# Substitutions in a minibinder against a Burkholderiales stress responsive protein

The target is a stress responsive protein from Burkholderiales.

Target sequence: MLRHIVMWTLKRPEDAPKVKALLDSCKGLVPGMYEFDVGIKTEGLEANCDVVLVSTFETKDALAAYIPHPHHQGVVAQIREMAATRHVVDFNV

Starting binder sequence: QVSFLEPESDEGYIYARYYVYKFFEAQGTTYDPNSPDDIAIAEENADEIDEAMNADGIEDFFAWQV

Predicted starting complex, target first:
């Protein structure tokens, strides 16, 4: 199985709920998606990024179906306008 | 230079598949990667899909994927 984790800092941190809503709309988009959890800072806890995606894909093929999907690409176009930085790691579990 | 039918990498495959979706959307339909008929149509139009893909030349396609 493949774990897909992405973290963003935003140009405007107050946009985090909007970014989360956009990411949540990608949940279940293709077969082979399992965990798809989007987090933003919990009040009172330390964070050095604004939004995190923690997701699991059954295979590389499931991820390869997700990325080019028209809905996902529409979400990408919106988030890239709000994001300042992006960090990603994909790994086998 | 990437090719839809003979991608040289996993990233090339993903990038080419995005242009297959765009080709079908321009025809007013949605590509179904599990449809043998849609796969055949994409293969029959591979030169046109490759031309569109290479004309765009998206350098940062993977930079902001979610």
């Amino acid at each position: 199985m493949l774990r897909h984790i992405v973290m963003w800092t935003l140009k405007r941190p107050e946009d985090a709920p909007k970014v989360k809503a956009l990411l949540d709309s990608c949940k279940g988009l293709v077969p082979g998606m399992y965990e798809f959890d989007v987090g933003i800072k919990t009040e009172g806890l330390e964070a050095n990024c604004d939004v995190v995606l923690v997701s699991t894909f059954e295979t590389k093929d499931a991820l390869a179906a997700y990325i080019p999907h028209p809905h996902h690409q529409g979400v990408v176009a919106q988030i890239r306008e709000m994001a300042a930085t992006r960090h990603v790691v994909d790994f086998n579990v | 230079q990437v090719s839809f039918l003979e991608p040289e990498s996993d990233e090339g495959y993903i990038y080419a598949r995005y242009y297959v979706y765009k080709f079908f959307e321009a025809q007013g339909t949605t590509y179904d990667p599990n449809s043998p008929d849609d796969i055949a149509i994409a293969e029959e139009n591979a030169d046109e899909i490759d031309e569109a893909m290479n004309a765009d030349g998206i350098e940062d396609f993977f930079a902001w994927q979610v």

All structures and binding outcomes described here come from computation, not measurement.

## 1. Y13W+I14L

The Y13W+I14L variant has lower predicted affinity than the starting design. In the binder's first helix, Tyr13 rests against target Ala64, and Ile14 against target Ala64, Ile67 and Pro68. A larger ring and a differently branched chain may fit this patch poorly, but the variant cannot be placed reliably, and neither substitution can be singled out.

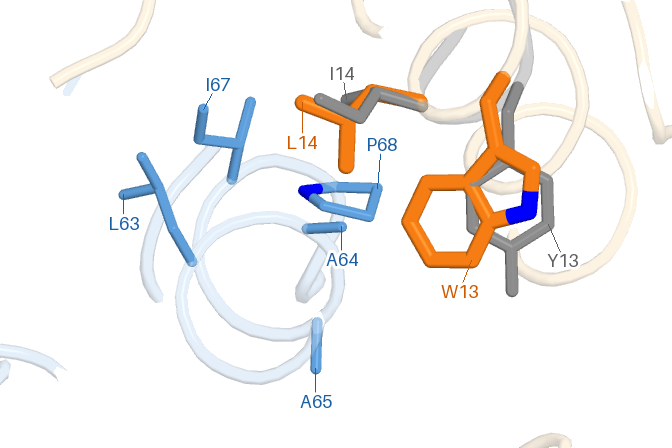
Y13W+I14L laid onto the earlier pose near target Ala64, Ile67 and Pro68, with old side chains gray, new ones orange and target residues blue. Throughout, dashed lines are the polar contacts of just the one model drawn; the description keeps to bonds found in a majority of the models.

## 2. W64F+V66A

With W64F+V66A, predicted affinity is about unchanged, so the starting design stays. Binder Trp64 lies across target Arg80, Ala83, Thr85 and Arg86, whereas the smaller phenylalanine keeps only Arg80. At the binder's C-terminus, alanine also packs less widely than Val66 but preserves its backbone hydrogen bonds. The substitutions could each be neutral, or their effects could cancel.

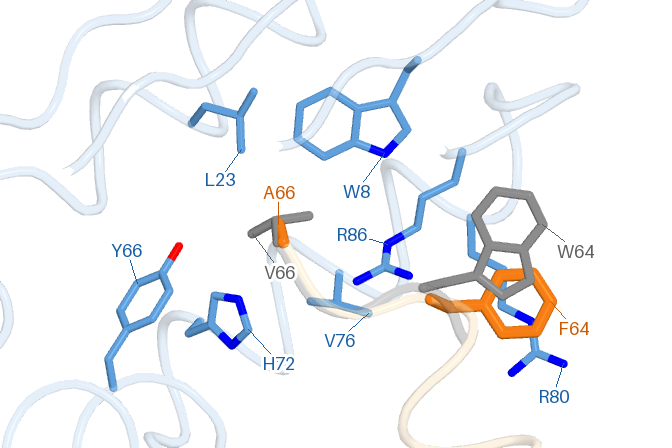
W64F+V66A with target Trp8, Tyr66, His72, Arg80 and Arg86.

## 3. Y18N+V66M

Predicted affinity is lower for Y18N+V66M. Asparagine removes the binder ring that meets target Pro68 and Gln73, while methionine lengthens a side chain already surrounded by target Trp8, Leu23, His72, Val76 and Ile79. Lost packing and crowding are both plausible, but there is no dependable model of the complex to distinguish them.

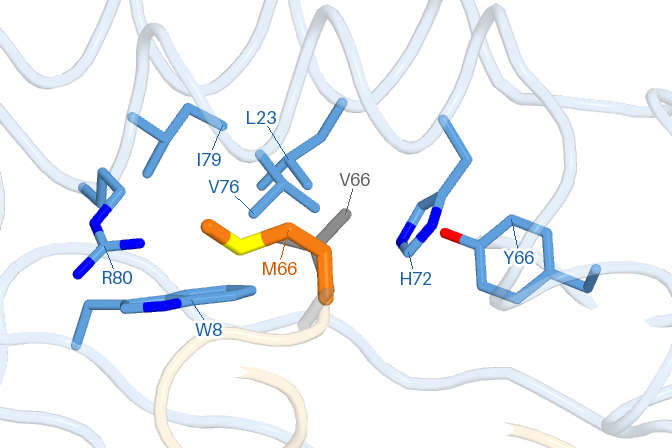
V66M among target Trp8, Leu23, His72, Val76 and Ile79.

## 4. V66A

On its own, V66A gives higher predicted affinity and becomes the best design so far. Binder Ala66 retains the backbone hydrogen bonds to target His4, Tyr66 and His72 and still touches Trp8, while giving up packing with Leu23, Val76 and Ile79. Fewer contacts do not explain a gain, though a methyl group may let the chain end settle more easily.

Variant 2 differs from this one only by W64F, so phenylalanine apparently cancels the benefit there.

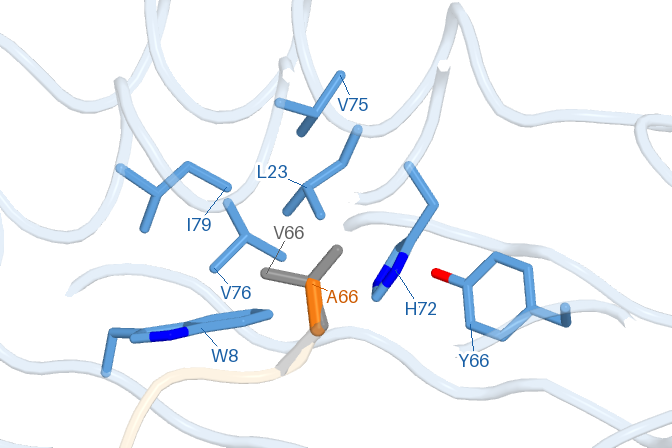
V66A among target Trp8, Leu23, Tyr66, His72, Val76 and Ile79.

## 5. Y18I

Adding Y18I to the best design so far makes predicted affinity much lower. Binder Tyr18, in the first helix, packs against target Pro68 and Gln73, and with isoleucine no reliable binding arrangement emerges. Aromatic faces pair well with proline rings, an interaction that a shorter, branched side chain probably cannot reproduce.

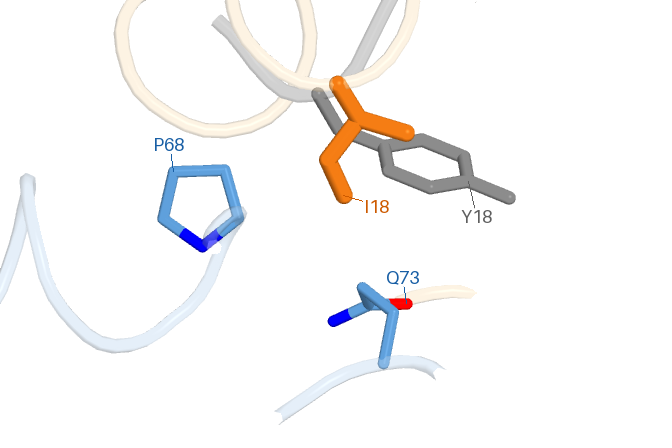
Y18I beside target Pro68 and Gln73.

## 6. E25V+F62W

The pair E25V+F62W lowers predicted affinity. In the binder's first helix, Val25 packs against target Pro70, which glutamate only grazes. In its third helix, Trp62 keeps a backbone hydrogen bond to target Arg86 and adds contact with Ile67. However, neighboring binder Phe61 loses its contact with target Gln73, so the added packing may come at the expense of the existing fit.

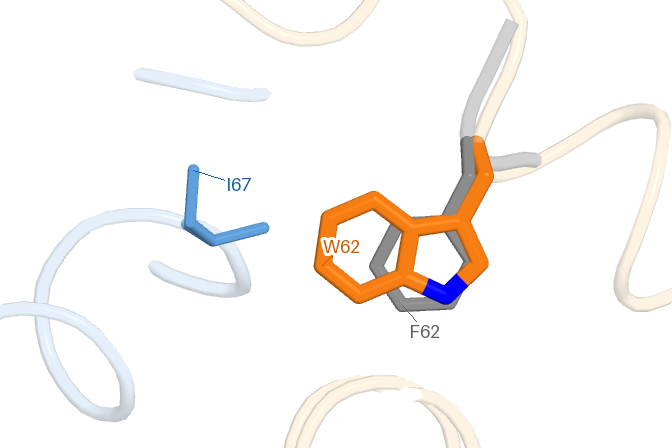
F62W beside target Ile67.

## 7. Y21R+W64F

For Y21R+W64F, predicted affinity is much lower, and the binder's placement is uncertain. Binder Tyr21 covers target Pro68, His69 and Pro70, a surface likely to suit a ring better than a flexible, charged chain. Phenylalanine also shrinks the binder ring lying between target Arg80 and Arg86. The drop exceeds what variants 2 and 4 imply for W64F, suggesting that Y21R contributes.

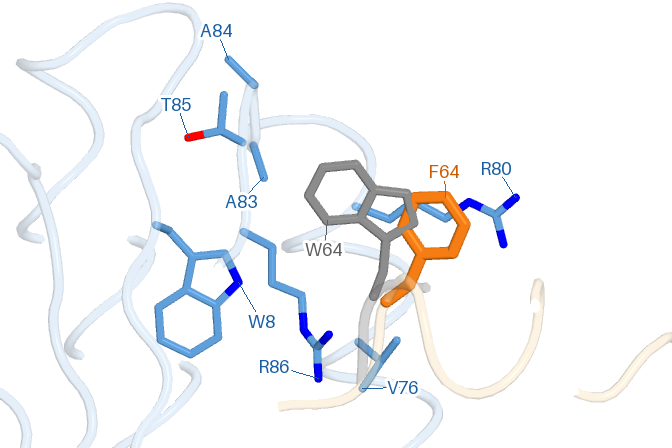
W64F near target Arg80, Ala83, Ala84, Thr85 and Arg86.

## 8. Y18K

Y18K leaves predicted affinity much lower than in the best design so far. The contacts of binder Tyr18 with target Pro68 and Gln73 give way to a complex that cannot be modelled with confidence. Since both hydrophobic isoleucine and long, charged lysine fare poorly, tyrosine's flat ring is probably what matters, although its hydroxyl is not tested separately.

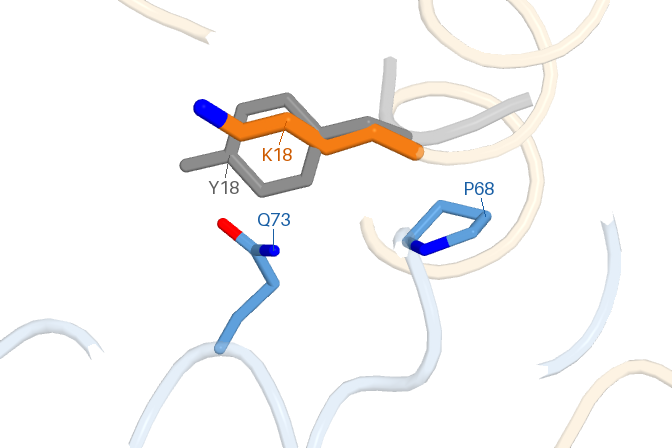
Y18K beside target Pro68 and Gln73.

## 9. I41R+W64F

Much lower predicted affinity follows from I41R+W64F, with no well-defined complex. W64F again reduces a broadly contacting ring, but binder Ile41, in the second helix, has no consistent target contact to lose. Arginine there might disturb the binder's own fold, a possibility that interface contacts cannot settle.

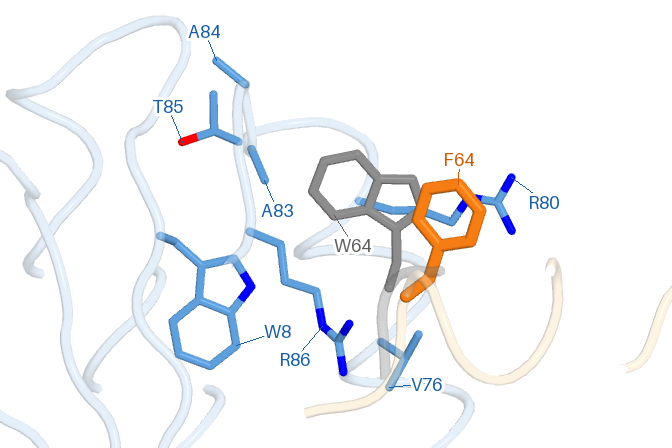
W64F with target Trp8, Val76, Arg80 and Arg86.

## 10. Y18K+Q65E

The Y18K+Q65E variant has much lower predicted affinity and no trustworthy pose. Binder Gln65, in the C-terminal tail, packs against target Ile67 and His72, hydrogen-bonds to Gln73, and bonds to Arg86 through its own backbone. Glutamate replaces the side-chain hydrogen-bond donor with a negative charge. Because Y18K alone causes a large drop, the effect of Q65E remains unknown.

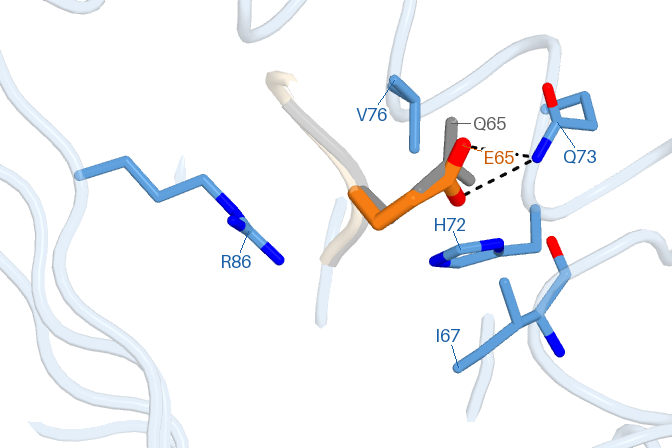
Q65E among target Ile67, His72, Gln73 and Arg86.

## 11. Y13R+R17L

Predicted affinity is higher with Y13R+R17L, and both substitutions are carried forward. Binder position 13 trades packing against target Ala64 for a salt bridge with target Asp61. Binder Leu17 keeps arginine's contact with target Pro68 but not Ala65, and binder Ile14 picks up contact with Pro68. Pairing opposite charges and placing a nonpolar chain against proline are both plausible benefits, but their shares cannot be separated.

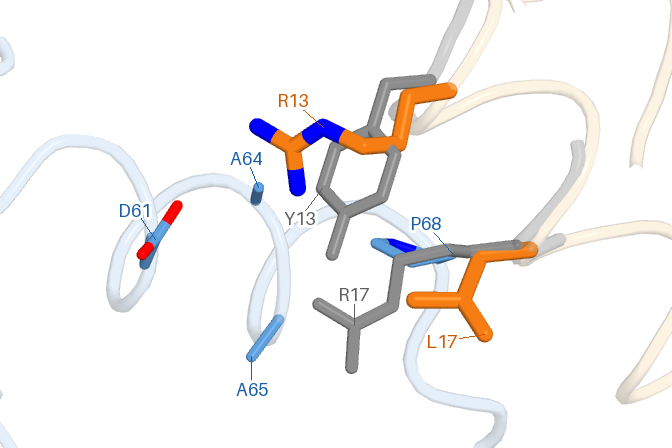
Y13R+R17L with target Asp61, Ala64, Ala65 and Pro68.

## 12. F61L+Q65L

Introducing F61L+Q65L makes predicted affinity much lower. Binder Leu61 forms a backbone hydrogen bond to target Gln73 but lacks phenylalanine's packing against Ile67 and Gln73. Binder Leu65 keeps its contacts with target Ile67 and Arg86, while losing His72 and the hydrogen bond to Gln73.

The effects spread: binder Tyr18 loses target Gln73, binder Asp60 loses its salt bridge to target Arg80, and binder Phe62 loses its backbone bond to target Arg86. New contacts, from binder Leu17 and Tyr21 to target Ala65 and from binder Phe62 to target Ile67, apparently cannot compensate for this disrupted network.

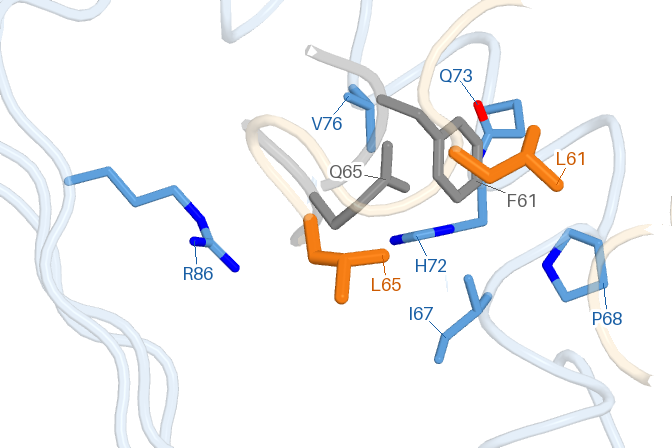
F61L+Q65L near target Ile67, His72, Gln73 and Arg86.

## 13. D10T+G57D

D10T+G57D yields higher predicted affinity and becomes the best design so far. Binder Asp10, in the first helix, forms a salt bridge with target Lys60, whereas threonine only brushes Lys60 and Ala64. Binder loop position 57 has no persistent target contact before or after. The contacts do not explain the gain, but they show that this design can do without that salt bridge.

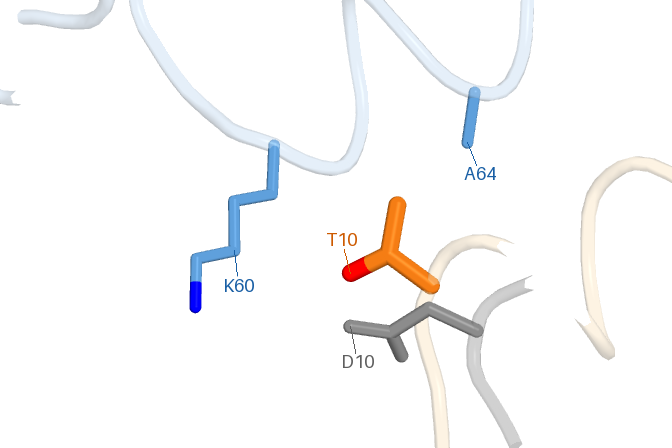
D10T beside target Lys60 and Ala64.

## 14. W64D+A66K

With W64D+A66K, predicted affinity is much lower, and the binding geometry is unresolved. Aspartate removes the binder's broad indole surface from target Arg80 and the stretch from Ala83 to Arg86. Lysine puts a long, charged chain where binder Ala66 sits against target Trp8 and His72. Either could be damaging, and any attraction between aspartate and the target's arginines appears insufficient to compensate.

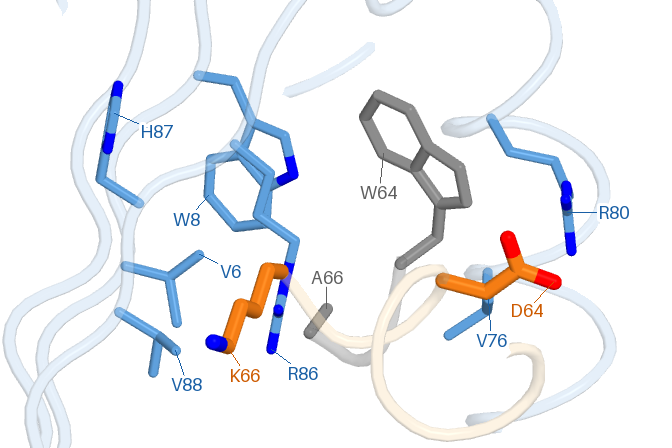
W64D+A66K laid onto the earlier pose near target Val6, Trp8, Val76, Arg80 and Arg86.

## 15. L17G

The single substitution L17G lowers predicted affinity. Binder Leu17 packs against target Pro68, which glycine scarcely reaches. The lost nonpolar contact is a likely cause, and glycine's flexibility may also destabilize the first helix.

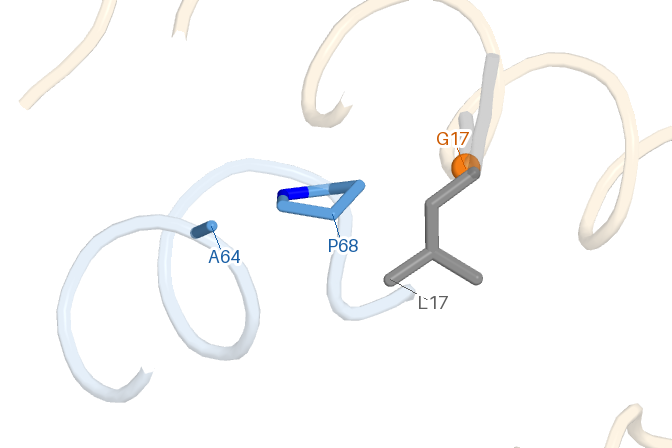
L17G beside target Ala64 and Pro68.

## 16. P7A+I58R

Predicted affinity comes out higher for P7A+I58R, and both substitutions are kept. Binder position 7 lies in a loop and position 58 in the third helix, and neither consistently touches the target before or after. The contacts offer no explanation, though an effect on the binder's own conformation is possible.

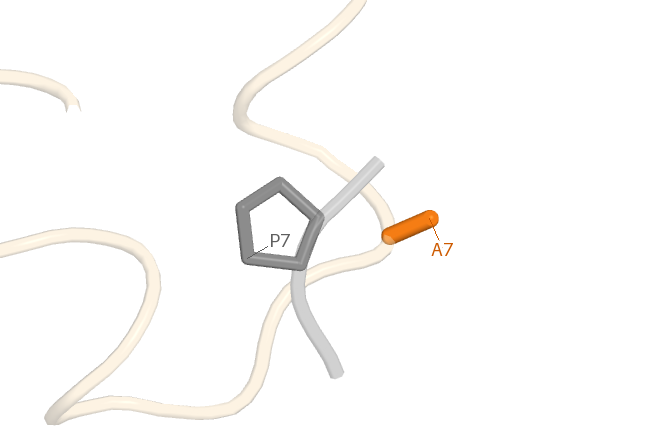
P7A with the old binder laid onto the new pose and no target residue close enough to draw.

## The resulting design

Variant 16 is the best overall, carrying P7A+D10T+Y13R+R17L+G57D+I58R+V66A. Its predicted affinity is much higher than that of the starting design, and its interface is modelled with confidence.

Final binder sequence: QVSFLEAESTEGRIYALYYVYKFFEAQGTTYDPNSPDDIAIAEENADEIDEAMNADDREDFFAWQA

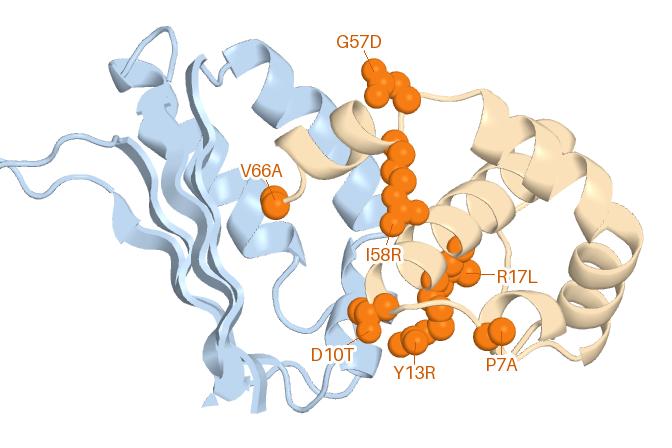
The whole final complex, with the target pale blue, the binder pale orange and side chains that differ from the start as orange spheres.

## What this target wants from a binder

Along the binder's first helix, the predictions favor nonpolar and aromatic coverage of the target from Ala64 to Pro70, supplied by binder Ile14, Leu17, Tyr18 and Tyr21. Single substitutions support tyrosine over isoleucine or lysine at 18, and leucine over glycine at 17. Arginine at 13, facing target Asp61, is favored as part of a pair.

Toward the binder's C-terminus, the favored design has Asp60 opposite target Arg80, aromatic Phe61 against target Ile67, a broad Trp64 ring between target Arg80 and Arg86, and the Gln65 amide near target Gln73. The binder backbone hydrogen-bonds to target Arg86, His4, Tyr66 and His72, and a small alanine is preferred to valine at binder position 66.

The predictions argue against shrinking binder Trp64. On the less direct evidence of paired substitutions, they also discourage long side chains at binder position 66, leucines at 61 and 65, and arginine at 21 or 41. Extra hydrophobic contacts do not guarantee higher predicted affinity, particularly when existing contacts with target Gln73 are lost.